A phenylalanine flanked by isoleucines and leucines marks this binding site on a YbjN domain-containing protein from Aureispira. Polar and charged side chains border the greasy patch, and a minibinder of 67 residues lays its second and third helices across it.

The target sequence is: MLNLKKYYSTVEQAIIKIGLDPTKFRGEQEGEWTLHRGEYTIWIDVWNDPVEKVAYLQVVAPVIEIPEESQAVLFRDLLQINLQLCGIAFSVHGEKVVLKGTRVAEGLDVEEAHAMIMLISKYVSNFSPILLKRYFNSGEPGIPPK

The starting binder is: MNFLSEEVKEEIKRLVEDLYDEGVSENDIIEEVVDVIMESGNGDVSFADVLMFVRFYLDRYVEEQQQ

The predicted pose of the binder on its target:
């Protein structure tokens, strides 16, 4: 229980390093933060696995809704992109595609927490518009008019 | 692991550089270059490979220009 306070401090120092006041972005539960970068949301969680007695840092950002059509093509594309990602991956959560990074919190420092948040923030801002265009734009692929 | 031909990689580099030098935003560069390469590839190129190489090269080019 008390061990998580140092991880909360590490995460909040990372949020300060981004230039934000962490007290304004705390979620409903202790160990949760919700950040906004432009129109994109980033969820940050620190929790303890009560069975394994291991604490985790997780950073998750919704990217797009799962479309009604072409899910197999979308998921194949996402799996192929995952092959080239380091430390994060696309996942499905409910009806959304998300980017997710999870790591053990033990040994976490401010620079590592900051880097993880910034990497996911950059990727969601890059990936969301192009995936929306490819899978939701008028039913056409992201190819310009002929 | 990236399976693009050297010819496709060189075309991506040229397009990224041209658009960046014209002042196009990074997200718009990514969208435009991916669109162009996917259209010209006649279905022979992977969307994932193209997207990830465009992002990789753009990040490197931006860093080089800010030195």
């Amino acid at each position: 229980m008390l061990n998580l306070k140092k991880y909360y401090s590490t995460v909040e120092q990372a949020i300060i390093k981004i230039g934000l006041d962490p007290t304004k972005f705390r979620g409903e539960q202790e160990g949760e933060w919700t950040l906004h970068r432009g129109e994109y949301t980033i969820w940050i969680d620190v929790w303890n696995d009560p069975v394994e007695k291991v604490a985790y840092l997780q950073v998750v950002a919704p990217v797009i809704e799962i479309p009604e059509e072409s899910q197999a093509v979308l998921f194949r594309d996402l799996l192929q992109i995952n092959l080239q990602l380091c430390g994060i991956a696309f996942s499905v959560h409910g009806e959304k595609v998300v980017l997710k990074g999870t790591r053990v919190a033990e040994g976490l420092d401010v620079e590592e927490a900051h880097a993880m948040i910034m990497l996911i923030s950059k990727y969601v801002s890059n990936f969301s518009p192009i995936l929306l265009k490819r899978y939701f734009n008028s039913g056409e692929p992201g190819i310009p008019p002929k | 692991m990236n399976f693009l031909s050297e010819e496709v990689k060189e075309e991506i580099k040229r397009l990224v550089e041209d658009l960046y030098d014209e002042g196009v935003s990074e997200n718009d560069i990514i969208e435009e270059v991916v669109d162009v390469i996917m259209e010209s590839g006649n279905g022979d190129v992977s969307f994932a490979d193209v997207l990830m190489f465009v992002r990789f090269y753009l990040d490197r080019y931006v860093e080089e220009q800010q030195q």

Every structure here is computed, and every change in binding is a model's judgement of the interface, not a measurement. Each trial makes one mutation in the parent, the best binder so far.

## Trial 1: D49L

The binder's Asp49, in helix 3, hydrogen-bonds to the target's Gln84. Is D49L predicted to weaken or strengthen the binder's grip?

Weaken it, so the parent stays. Leucine only grazes Gln84, and the binder's Val34 and Leu51 lose the target's Ile130 as its Ile30 picks it up. The lost hydrogen bond is a likely cause.

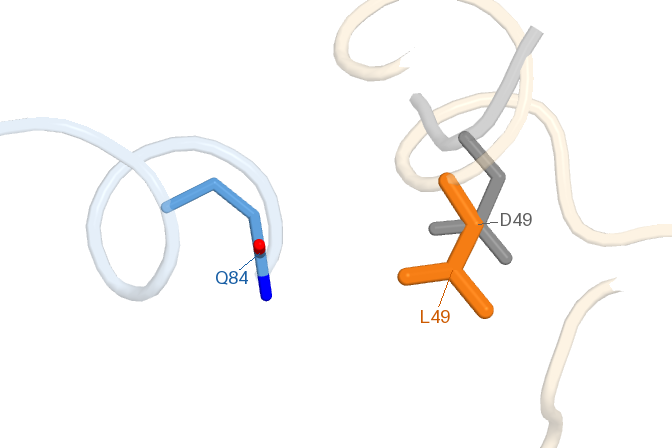
D49L is shown beside Gln84, with the old side chain gray, the new one orange and the target's residues blue. Dashes in these pictures mark polar contacts in a single prediction; only those that persist from model to model count as bonds in the text.

## Trial 2: A48I

Ala48, in the binder's helix 3, rests against the target's Gln80 and Ile81. Is A48I favourable or unfavourable for predicted binding?

Unfavourable, and alanine is kept. The variant cannot be placed on the target with confidence, so its contacts offer no explanation. A branched side chain may simply need too much room.

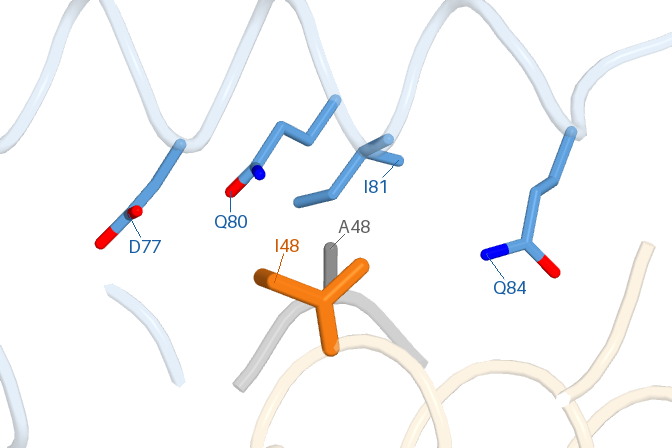
A48I is shown with the target's Asp77, Gln80, Ile81 and Gln84.

## Trial 3: I30L

The binder's Ile30, in helix 2, leans on the target's Asn126. Does I30L strengthen the binder's hold?

Yes, predicted binding strengthens, and this variant becomes the parent. Leu30 reaches both Asn126 and Ile130 of the target, although the binder's Val34 and Leu51 leave Ile130 and its Asn27 loses a hydrogen bond to the backbone of the target's Ser125. Leucine branches farther from the backbone, which may suit both the helix and this surface.

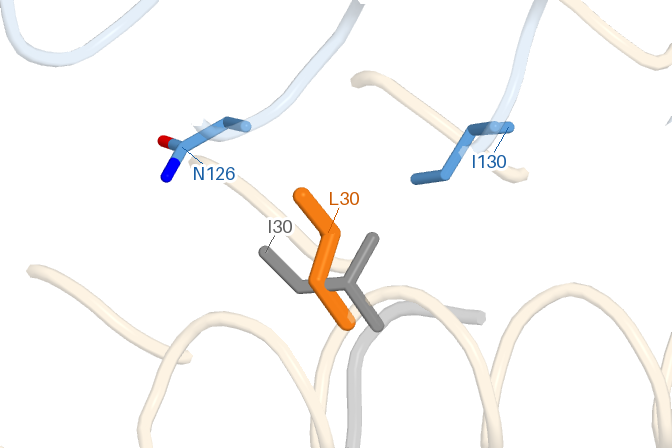
I30L is shown with the target's Asn126 and Ile130.

## Trial 4: M1I

Met1, in the binder's opening loop, only brushes the target's Gln84. With M1I, does predicted binding drop?

No, it holds steady, and the mutation is not kept. Ile1 meets the target's Leu83 and makes a backbone hydrogen bond to Gln84. Contacts from a presumably mobile chain end may be worth little.

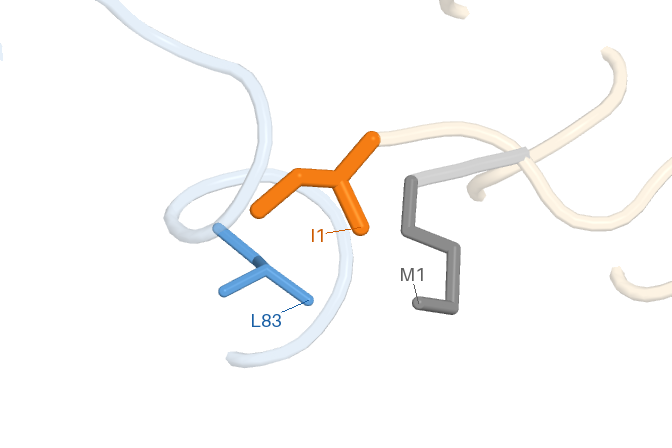
M1I is shown with the target's Leu83.

## Trial 5: F47W

Phe47, in the binder's helix 3, nestles among the target's Asp77, Ile130, Leu131 and Arg134. Does F47W make this a better binder?

No, a worse one in the prediction, so phenylalanine stays. Tryptophan touches the same residues and the binder's Asn27 regains its bond to the target's Ser125 backbone, but the binder's Ala48 loses the target's Ile81. The larger ring may nudge its neighbour out of position.

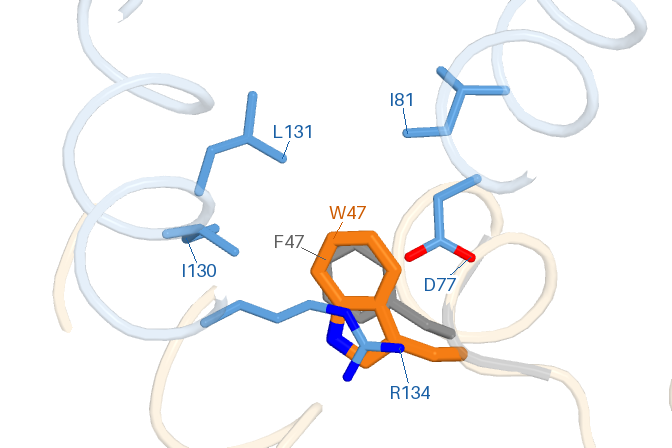
F47W is shown with the target's Asp77, Ile81, Ile130, Leu131 and Arg134.

## Trial 6: L30P

The parent's Leu30 lies against the target's Asn126 and Ile130. Would you expect L30P to weaken or strengthen the grip?

It weakens the modelled grip and is set aside. Proline scarcely reaches Ile130, and the binder's Asn27 loses its hydrogen bond to Asn126. Renewed contact with Ile130 by the binder's Val34 and Leu51 does not compensate. Proline is short and lacks a backbone amide hydrogen, so it probably both underfills the site and strains helix 2.

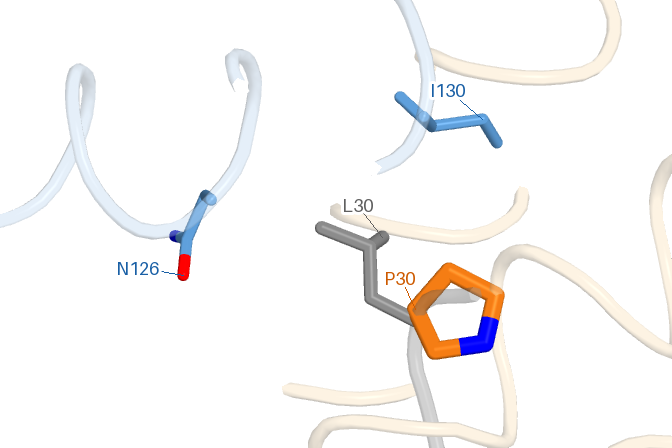
L30P is shown with the target's Asn126 and Ile130.

## Trial 7: R55Q

Arg55, in the binder's helix 3, touches the target's Tyr123, hydrogen-bonds to Asn126 and lies near Lys122, which is also positive. Is R55Q favourable or unfavourable for binding?

Strongly favourable in the prediction, and it is carried forward. Gln55 keeps the Tyr123 contact and the Asn126 bond while adding the target's Phe127. The binder's Leu30 also reaches Phe127, and its Asn27 bonds to the target's Ser125. Glutamine probably relieves the repulsion from Lys122 without giving up hydrogen bonding.

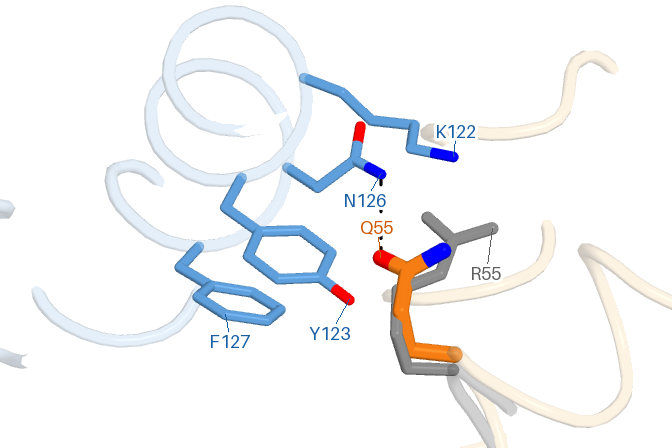
R55Q is shown with the target's Lys122, Tyr123, Asn126 and Phe127.

## Trial 8: D59H

One turn along helix 3, the binder's Asp59 forms a salt bridge with the target's Lys122. Does D59H strengthen the binder's hold?

No, predicted binding gets far weaker, and aspartate remains. Histidine still hydrogen-bonds to Lys122, but it is mostly uncharged at neutral pH. This suggests that the negative charge is what matters opposite this lysine.

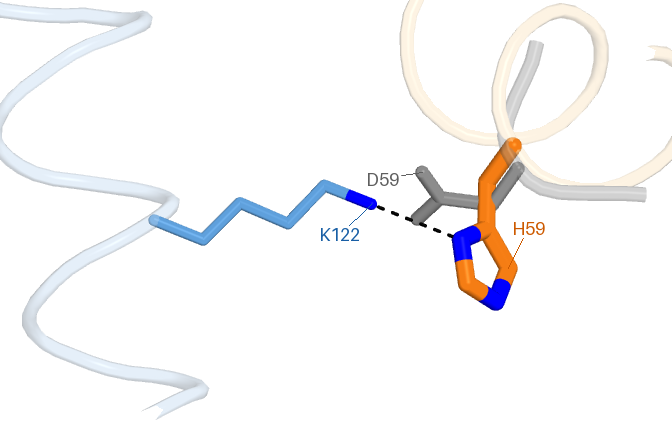
D59H is shown with the target's Lys122.

## Trial 9: D35E

The binder's Asp35, in helix 2, makes a salt bridge with the target's Lys133. In the D35E variant, does binding drop?

No, computed binding holds steady, and the parent is unchanged. Glutamate keeps the salt bridge, so its extra length seems to be accommodated without benefit.

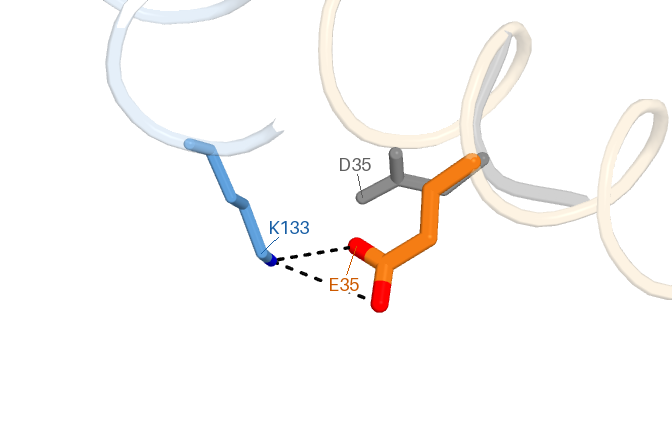
D35E is shown with the target's Lys133.

## Trial 10: L30M

The parent's Leu30 now touches the target's Asn126, Phe127 and Ile130. Does L30M make this a better binder?

Yes, it is predicted to, and the variant becomes the parent. Methionine keeps the same partners, while the binder's Val34 and Leu51 return to Ile130 and its Glu31 leaves that residue. A flexible, unbranched chain may fill the space while letting its hydrophobic neighbours settle in.

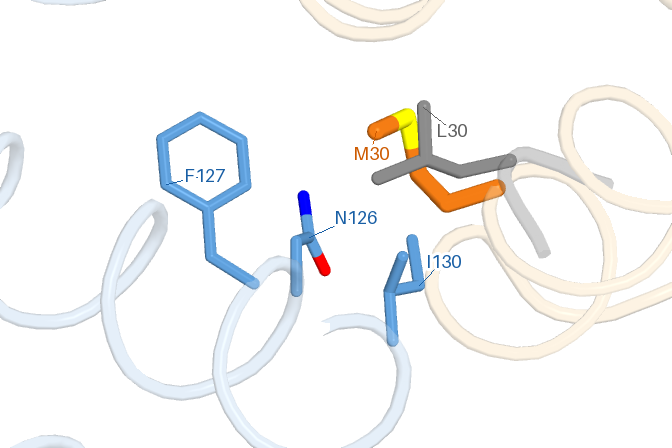
L30M is shown with the target's Asn126, Phe127 and Ile130.

## Trial 11: F56P

Phe56, within the binder's helix 3, rests on the target's Gln84. Does F56P weaken or strengthen the modelled grip?

It weakens it greatly and is discarded. Proline makes no lasting contact with the target. The binder's Met30 also loses the target's Phe127, and its Leu51 loses Ile130. Besides removing the ring, proline probably distorts the helix that supplies most of the interface.

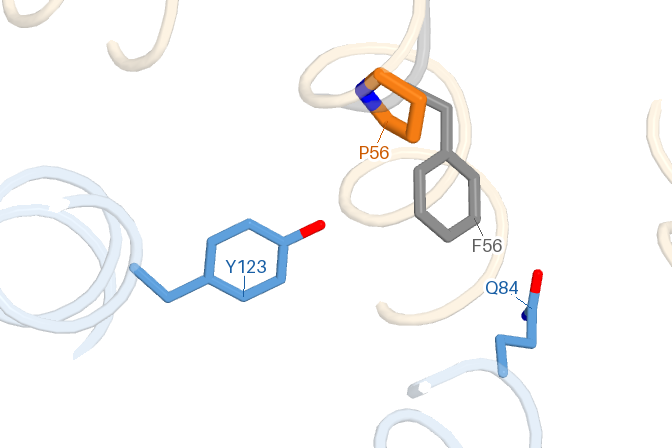
F56P is shown with the target's Gln84 and Tyr123.

## Trial 12: M52H

The binder's Met52, in helix 3, sits among the target's Ile81, Gln84, Leu85 and Phe127. Is M52H favourable or unfavourable for predicted binding?

Very unfavourable, so methionine stays. Histidine engages only Gln84, lying against it and hydrogen-bonding to its side chain and backbone. These polar bonds apparently cannot replace hydrophobic contact with Ile81, Leu85 and Phe127.

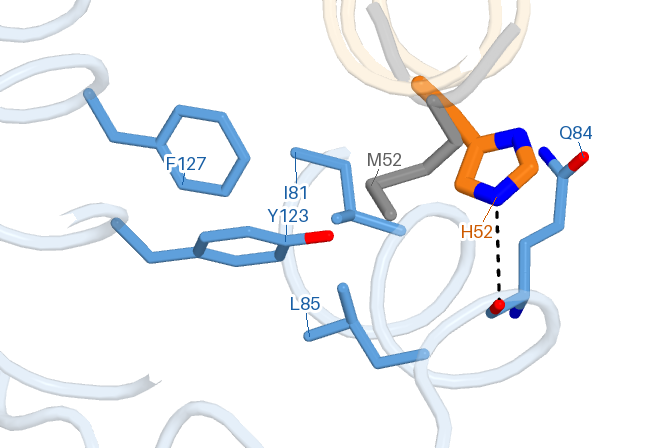
M52H is shown with the target's Ile81, Gln84, Leu85, Tyr123 and Phe127.

## Trial 13: A48L

The methyl group of the binder's Ala48 meets the target's Gln80 and Ile81. Does A48L strengthen the binder's hold?

No, computed binding gets much weaker, and the parent stands. Leucine adds contact with the target's Asp77, but the binder's Phe47 loses Asp77 and Leu131, and its Asp49 loses the bond to the target's Gln84. Together with A48I, this suggests that bulk here wedges apart closely fitting surfaces.

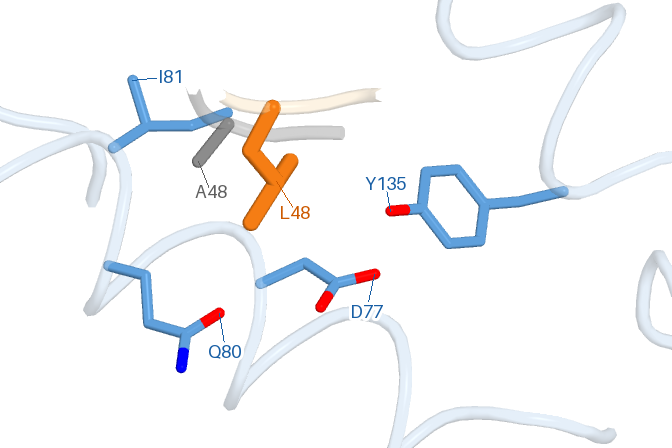
A48L is shown with the target's Asp77, Gln80, Ile81 and Tyr135.

## Trial 14: V34I

Val34, in the binder's helix 2, touches the target's Ile130. With V34I, does predicted binding drop?

Yes, it drops, and valine is retained. Isoleucine still meets Ile130, while the binder's Glu31 shifts from the target's Pro129 to Ile130. The added carbon may disturb a snug fit, though these small changes do not clearly explain the loss.

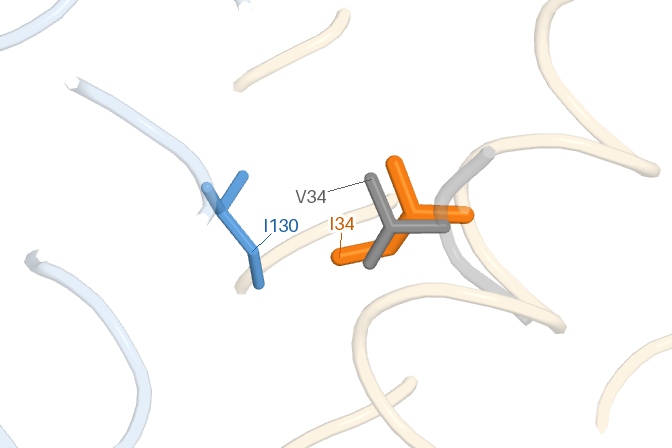
V34I is shown with the target's Ile130.

## Trial 15: D35N

The parent's Asp35 still pairs with the target's Lys133. Does D35N, which swaps the acid for an amide, make this a better binder?

No, it is predicted to be no different, so aspartate stays. Asparagine hardly contacts Lys133, which implies that this salt bridge contributes little.

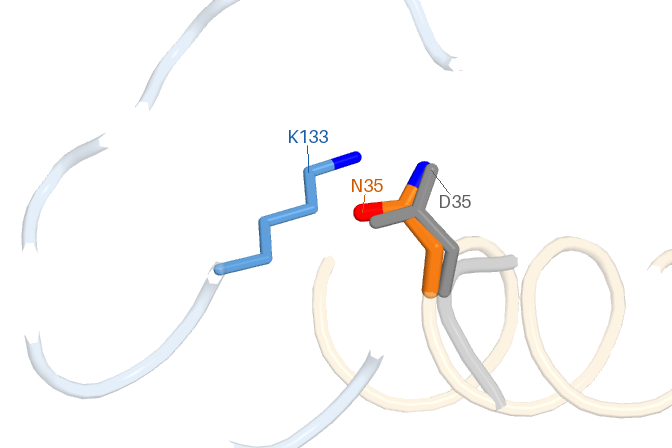
D35N is shown with the target's Lys133.

## Trial 16: N2H

Asn2, in the binder's opening loop, makes only glancing contact with the target's Gln84. Would N2H weaken or strengthen the grip?

Neither: the predicted grip is essentially unchanged, and the parent is kept. Histidine finds no consistent partner on the target, so this position probably lies outside the working interface.

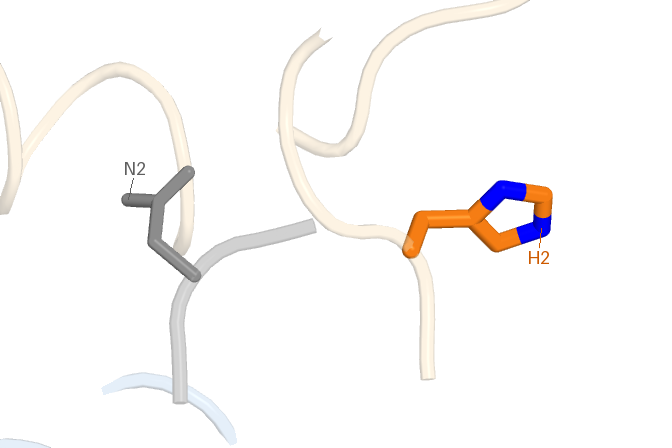
N2H is shown with the old binder laid onto the new pose and no target residue near enough to draw.

## Trial 17: D35Q

D35Q puts a longer, neutral amide in place of the binder's Asp35, the salt-bridge partner of the target's Lys133. Is that favourable or unfavourable for binding?

Neither; it looks neutral in the model and is not adopted. Glutamine hydrogen-bonds to Lys133. Acids and amides fare alike here, perhaps because surrounding water competes for the lysine.

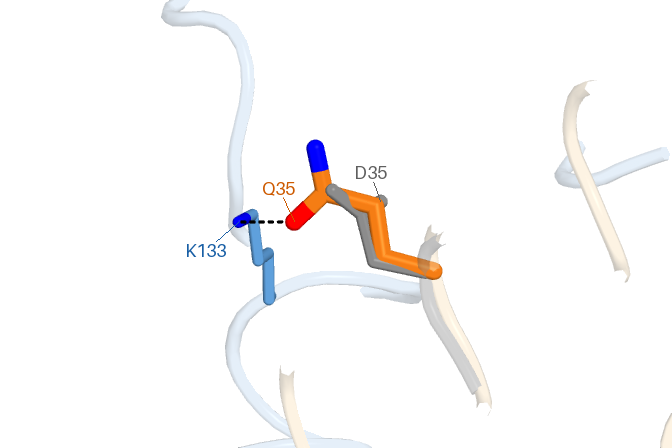
D35Q is shown with the target's Lys133.

## Trial 18: M30A

The parent's Met30 spans the target's Asn126, Phe127 and Ile130. Does M30A strengthen the binder's hold?

No, predicted binding falls sharply, and methionine remains. Alanine loses Asn126 and Phe127 and only skims Ile130, while the binder's Glu31 moves from the target's Pro129 to Ile130. Alanine, like proline, seems too short to cover this patch.

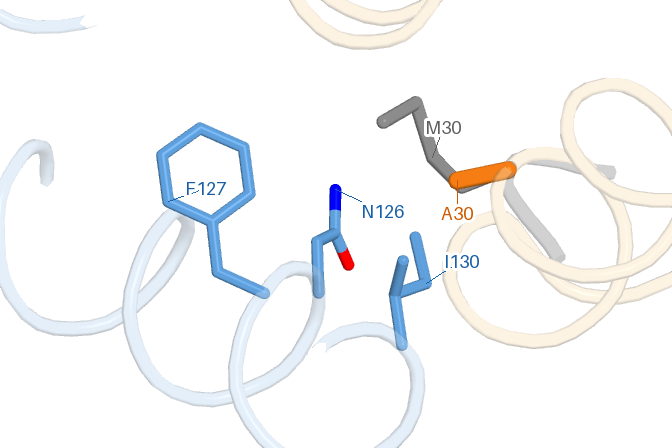
M30A is shown with the target's Asn126, Phe127 and Ile130.

## What does this target want from a binder?

The best design carries I30M/R55Q, with position 30 reached by way of leucine, and is predicted to bind far better than the start, with a confidently modelled interface.

Its sequence is: MNFLSEEVKEEIKRLVEDLYDEGVSENDIMEEVVDVIMESGNGDVSFADVLMFVQFYLDRYVEEQQQ

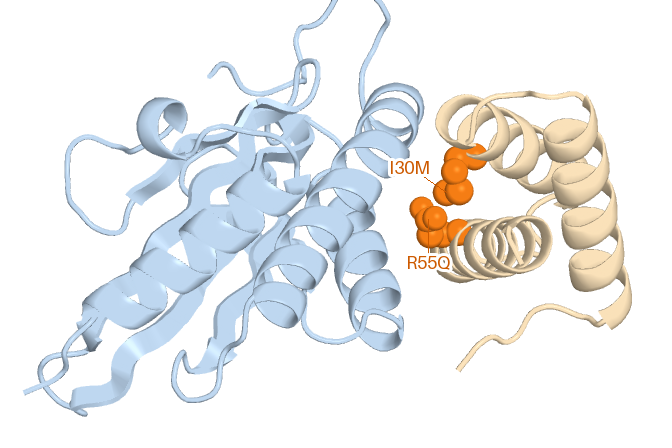
The whole final complex is shown with the target pale blue, the binder pale orange and the I30M/R55Q side chains as orange spheres.

The predictions favour hydrophobic cover over the target's Ile81, Phe127 and Ile130. On the binder, that means a long nonpolar side chain at position 30, with methionine the best of those tried, and methionine over histidine at 52. Nearby, extra size is unhelpful: Phe47 outdoes tryptophan, Val34 outdoes isoleucine, and Ala48 outdoes both larger replacements.

Around that core, they favour a neutral hydrogen-bonding glutamine at binder position 55 and a negative charge at 59, both plausibly suited to the target's Lys122, along with a hydrogen-bond partner for the target's Gln84 at 49. Binder positions 1, 2 and 35 look indifferent to the mutations tried, so a visible contact, even a salt bridge, need not be an important one. The predictions argue against arginine near the target's Lys122, bulk at binder position 48, a short side chain at 30, and proline within either contacting helix.